A tryptophan on a loop of the target offers its broad ring to a binder, in a site it shares with a proline, a leucine, a tyrosine and several charged side chains. The target is FwdE, subunit E of tungsten formylmethanofuran dehydrogenase from Thermodesulfobacteriota, and the binder is a helical minibinder of 80 residues. All structures and binding outcomes here are computed predictions, not assay results.

Target sequence: METCMRIGKWDHDAFVAVVKDFHGHVAPGVIIGGYMVEMARRTLPGGILYDAVSETVQCLPDAIQLLTPCTVGNGWLKVYHFGIYALSLYDKYTGEGTRVRLNVEALDAYPHVRAWFLKEKPKREQEPELLREEIRTAGMDLLQAAPVRIHPDFLVKKGKGMVRRCPRCGEWYPAVLGDVCRPCQGDGPYLAGKE

Starting binder: QSSFEEALAAVFYIRENRRDSGMSYVEYAIQLFRLLRRMDADDYIREFEFVMQQIDDLHDEMDPEERQEFLAKMREELAQ

Here is the predicted structure of the unmutated complex.
């Protein structure tokens, strides 16, 4: 019997190569994210239609998009900016699923992962090769899964309503967002609108 | 690749059978769901996504009673 520690269709080394091709380097957070996706997916019946949640913008959206049909663009991956290193896969229609988190309490056994995640050492003092090997060795031991149910309000597809032209800048935007577009409300990233 | 072409052919076959038999949205969606259950999602992510999209589109066309029926039938399939 082959080892059961797979990440989708790849073993650990193959998945590392996929991540390196994607990022140009081995991103530890995406590798850990791969194990998180695999752990959550194993709890789902074969063939179910599922959506995904990431509770952080860091690394986990990449792991989800590499390993599942769920993308930000197709709307089946929703990214929340909570900064919590957790993701969920759940039945698209019932909201029943599994939430997987990095189990920080377990990291006492994995000091290189701990130092990396908690930023306990300057980057120059961290040992990337030991970190990578520790992730390989630990695999799913870094993780904790629990059942989750998505609130029904988050399962409902919301219509965007009418699109209007902003009277201040001329851009077209969903009217539900206000009498002027969000950038003209002062929420945009560009300097031109703040002078 | 041939695995994506096989998934597409299966969807096309189910669509043609629906037209001939007068198949409801629910019946059609359940046949597509059975196809997903036979697929290895790890090896066929693109094909899985394509079929999931077809089911999602059908679900959008269902009324609330049809959606309840679909959910119940999916539960029946999973229990087998």

The binder's third helix runs past target L49, P69, W76 and K157, while its second helix meets L49 and its fourth meets Y93. Each variant is built on the best design so far and compared with it.

## H59Y

The H59Y variant is predicted to bind far more strongly than the starting design, and it is carried forward. On the third helix, both histidine and tyrosine rest against target Y93, but the larger, less polar ring may suit that aromatic partner better. Elsewhere, binder F48 takes over from I55 against target L49.

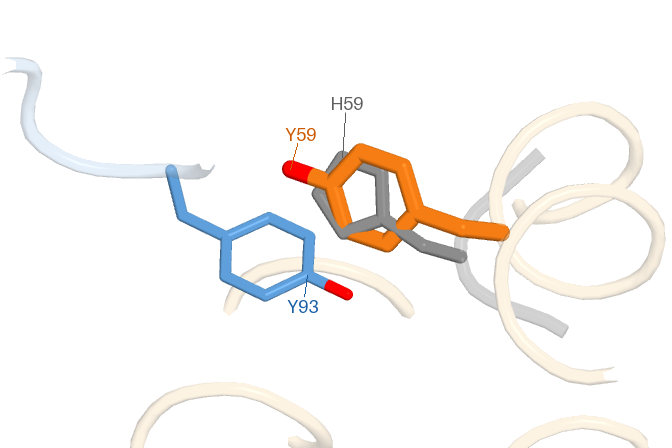
H59Y beside target Y93, with the old side chain gray, the new one orange and target residues blue. In every panel, a dashed line is a polar contact in that particular model; the text follows the consensus of the predictions, so the two can differ.

## L36A

L36A makes predicted binding much weaker. The second-helix leucine lies against target L49, and with alanine the binder has no reliable placement. A methyl group is probably too short to preserve this hydrophobic contact.

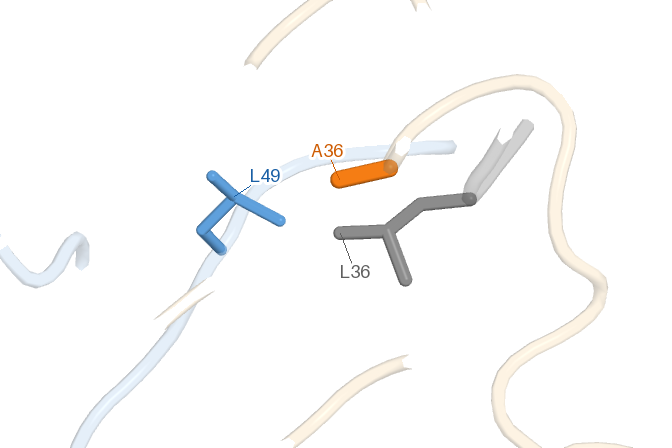
L36A and target L49.

## D42K/D43Y/M52W/D56Y

D42K/D43Y/M52W/D56Y is a probable impairment, and a large one. No dependable complex emerges. The swaps remove the aspartates that pair with target R41 and K157 and put a bulky ring beside target W76, but their effects cannot be separated.

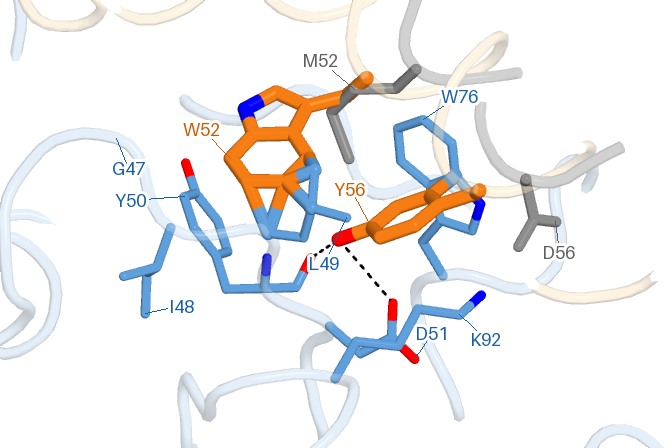
M52W and D56Y near target L49, W76 and K92.

## E49Q

The E49Q variant is expected to bind more weakly. The third-helix glutamate touches target P69 and W76 and hydrogen-bonds to N74. Glutamine stays against P69 and bonds to its backbone, but leaves N74 and W76, apparently a poor exchange in this setting.

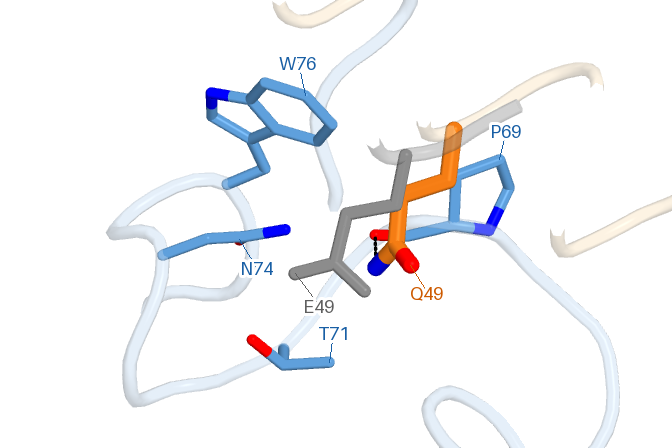
E49Q among target P69, T71, N74 and W76.

## E49K

E49K weakens modelled binding. Lysine keeps the contacts with target P69 and W76 but loses the bond to N74. Unlike glutamate, it cannot accept a hydrogen bond, which may contribute.

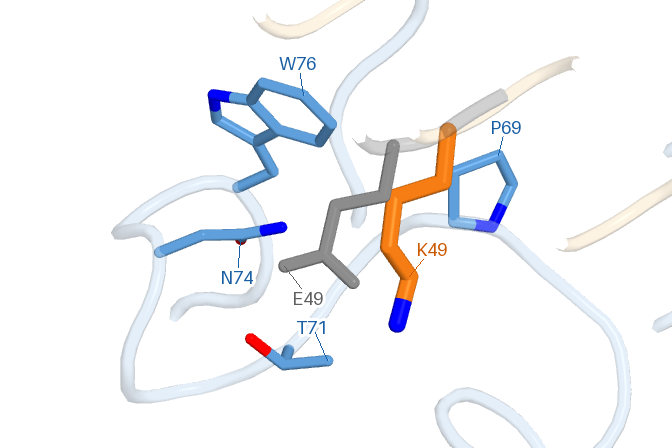
E49K among target P69, T71, N74 and W76.

## D56E

D56E is a probable impairment. The third-helix aspartate forms a salt bridge with target K157, and glutamate reaches both K157 and K92. The added pairing does not explain the decline, though the longer side chain may shift the helix, since binder F48 slips off target L49.

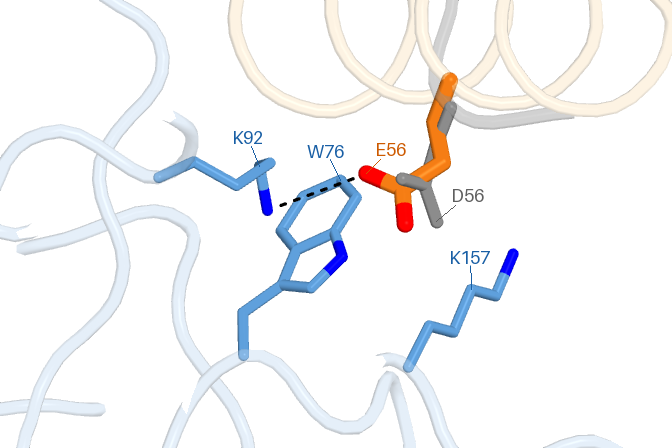
D56E with target W76, K92 and K157.

## L36Y/R46E/D56S/F70Y

The L36Y/R46E/D56S/F70Y variant is predicted to bind far more weakly, and its position on the target is uncertain. It alters the hydrophobic partners of target L49 and Y93 and removes an acid facing K157, so no single swap can be blamed.

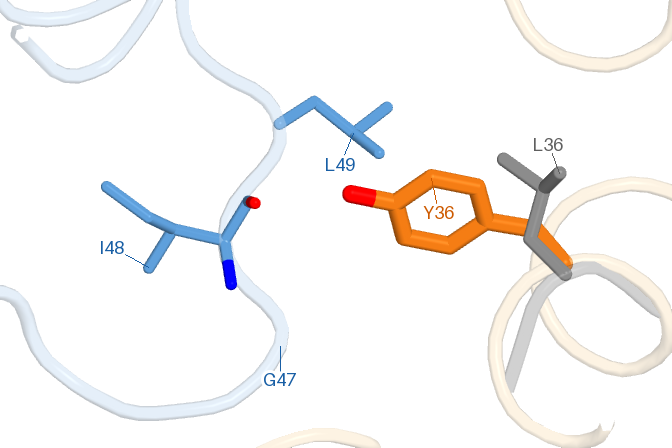
L36Y near target G47, I48 and L49, with the variant laid onto the earlier design's pose.

## D43N

D43N makes predicted binding weaker. In the loop before the third helix, aspartate only grazes target K9, whereas asparagine settles against it. Binder F48 also leaves target L49, but the local contacts offer no clear explanation.

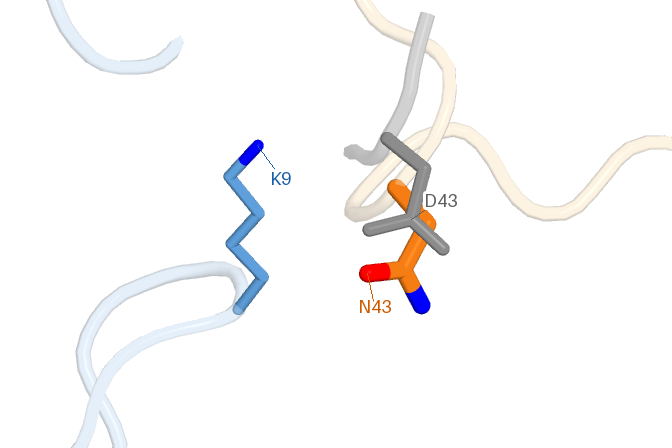
D43N beside target K9.

## L71V

L71V is a probable wash, and leucine stays. Both side chains touch target Y93 from the fourth helix, suggesting that a smaller hydrophobic group suffices here.

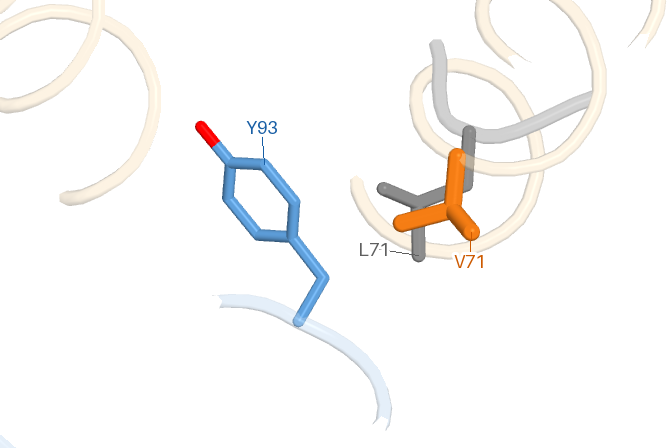
L71V beside target Y93.

## D56S

The D56S variant is expected to bind far more weakly. Serine gives up the salt bridge to target K157 and merely brushes Y93, while binder F48 loses target L49. Together with D56E, this suggests that both the charge and the short reach of aspartate matter.

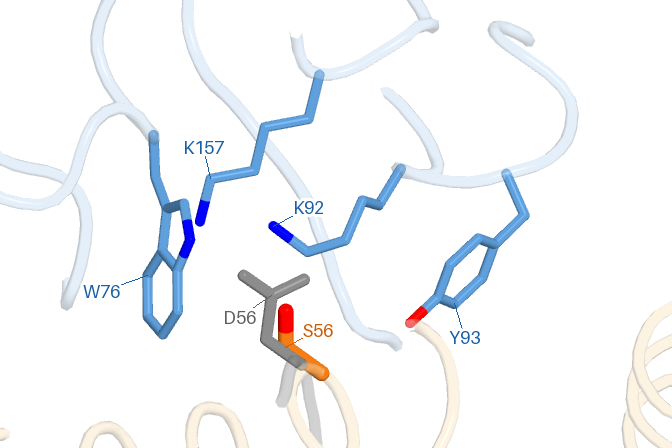
D56S with target W76, K92, Y93 and K157.

## M52Y

M52Y sharply weakens modelled binding. The third-helix methionine fits among target L49, P69 and W76. Tyrosine keeps these partners and adds I48, hydrogen-bonding to its backbone, yet binder F33 and F48 both lose target L49. The rigid ring may crowd out neighbours that flexible methionine accommodates.

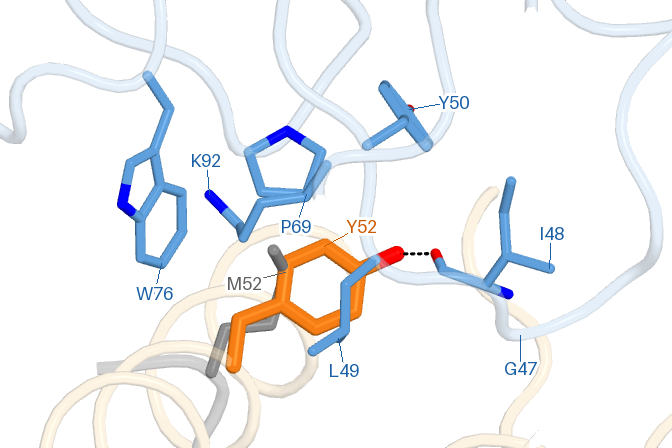
M52Y among target I48, L49, P69 and W76.

## D42Y/I45W/F48K/F70L

D42Y/I45W/F48K/F70L probably brings a large impairment, and it yields no trustworthy binding arrangement. It removes the salt bridge to target R41, adds bulk near L67, puts a charge where phenylalanine meets L49 and P69, and shrinks a partner of Y93. Any of these could contribute.

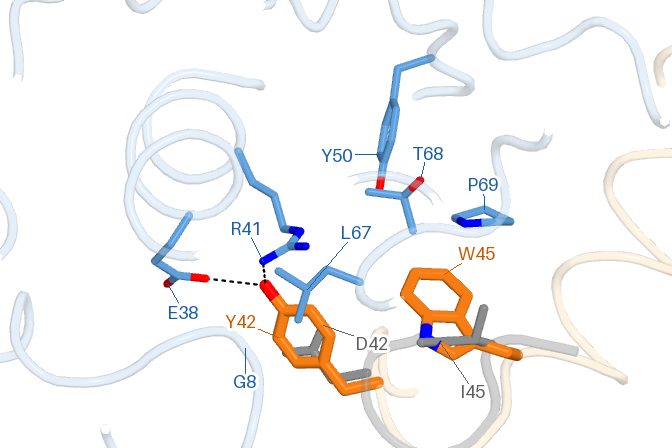
D42Y and I45W near target R41, L67 and P69.

## L8R/F33Y/A41I/L78R

The L8R/F33Y/A41I/L78R variant is predicted to bind more strongly, and all four swaps are carried forward. Binder Y33 keeps phenylalanine's contact with target L49, and its hydroxyl can now bond to the backbone of G47. In the binder loop, I41 reaches target P69, where alanine made no lasting contact. On the fourth helix, R78 retains target G47 and adds I48, while the first-helix R8 stays off the interface. Fuller coverage of these target loops plausibly helps, although no swap is tested alone.

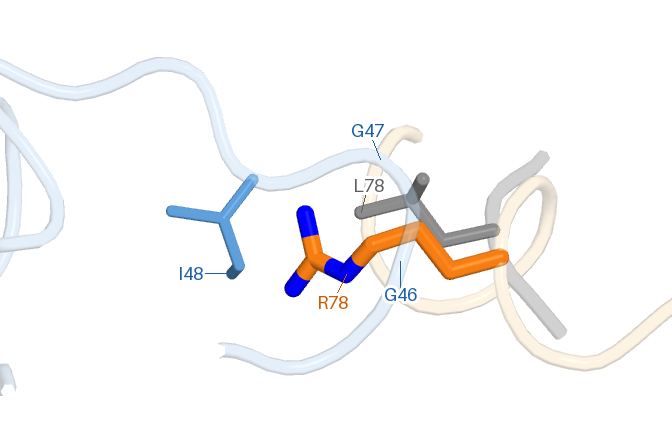
L78R beside target G46, G47 and I48.

## R37L/E49L/D56Y/R78S

R37L/E49L/D56Y/R78S makes predicted binding much weaker, leaving no credible model of the complex. It replaces the arginines lying against target G47 and the acids that engage N74 and K157. Losing binder D56 is a plausible cause given D56S, but is not isolated here.

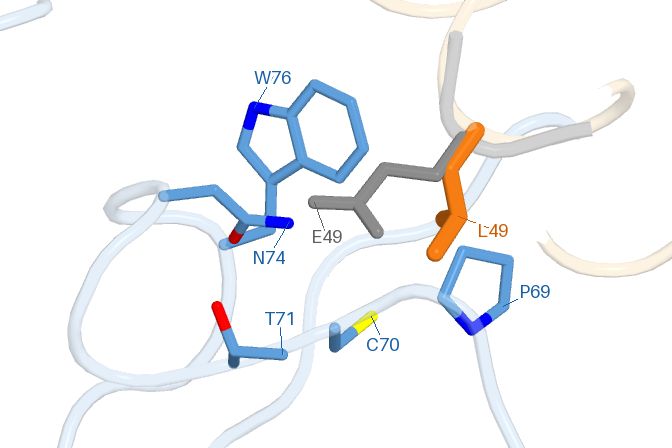
E49L near target P69, N74 and W76, with the variant laid onto the earlier design's pose.

## E49Q with L8R/F33Y/A41I/L78R in place

E49Q is now a probable wash, and glutamate stays. Glutamine again trades target N74 for the backbone of P69, but this time keeps W76, while binder R46 loses its bond to the backbone of target T68. The N74 bond thus seems dispensable when another hydrogen bond and the ring contact are both present.

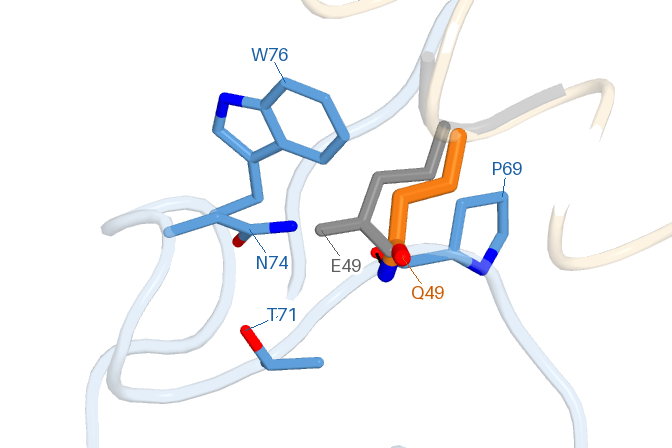
E49Q in the updated design, among target P69, T71, N74 and W76.

## D43L

The D43L variant is expected to bind on par with the best design so far, and is not adopted. Binder D43 by now forms a salt bridge with target K9, whereas leucine has no stable partner. That pairing appears to contribute little.

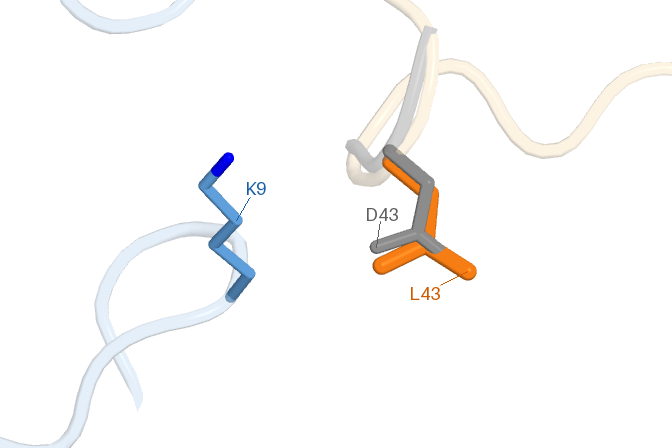
D43L beside target K9.

## R46K/F48L/M52I/M74L

R46K/F48L/M52I/M74L weakens modelled binding. Binder K46 drops the bond to target T68, and L48 leaves target L49 and only skims P69. Binder I52 keeps target W76 and adds P69, while L74 stays on Y93. The lost contacts may outweigh the gains, which include a salt bridge from binder R78 to target D91, but responsibility cannot be assigned.

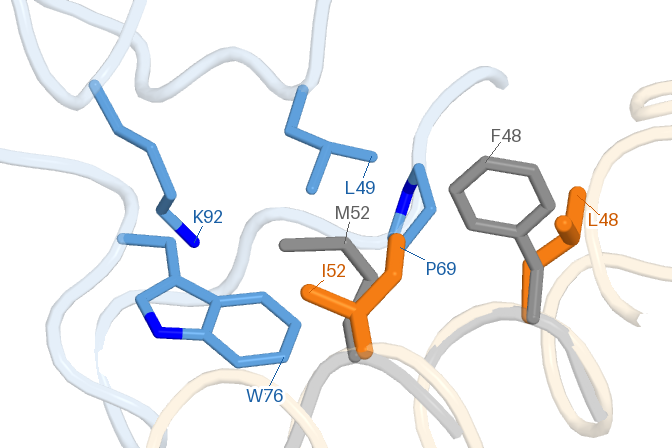
M52I and F48L near target L49, P69, W76 and K92.

## The final design

The best design overall is L8R/F33Y/A41I/H59Y/L78R. Its interface is modelled with confidence, and it is predicted to bind far more strongly than the starting binder.

Final binder: QSSFEEARAAVFYIRENRRDSGMSYVEYAIQLYRLLRRMDIDDYIREFEFVMQQIDDLYDEMDPEERQEFLAKMREERAQ

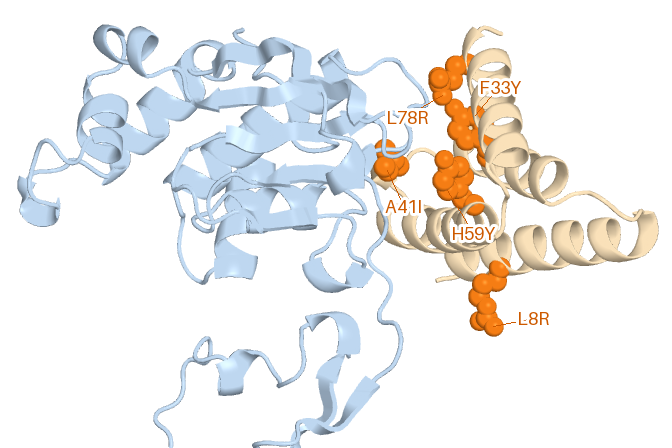
The final complex, with the target pale blue, the binder pale orange and side chains that differ from the start as orange spheres.

The predictions favor hydrophobic cover over target L49, P69 and W76, with leucine at binder 36 and flexible methionine at 52, supported by binder F48. Against target Y93 they favor tyrosine at binder 59, while leucine or valine serves at 71. Target K157 is best met by aspartate at binder 56. Glutamate at binder 49, facing target N74 and W76, is the safer choice, though glutamine is tolerated in the final background. Binder Y33, I41 and R78 are favored as a group, around target G47, I48 and P69.

The predictions argue against shrinking binder 36 to alanine, placing a bulky ring at 52, putting lysine at 49, and lengthening or neutralizing the acid at 56. An extra hydrogen bond or salt bridge is not enough to improve predicted binding, particularly when it comes with lost packing on target L49.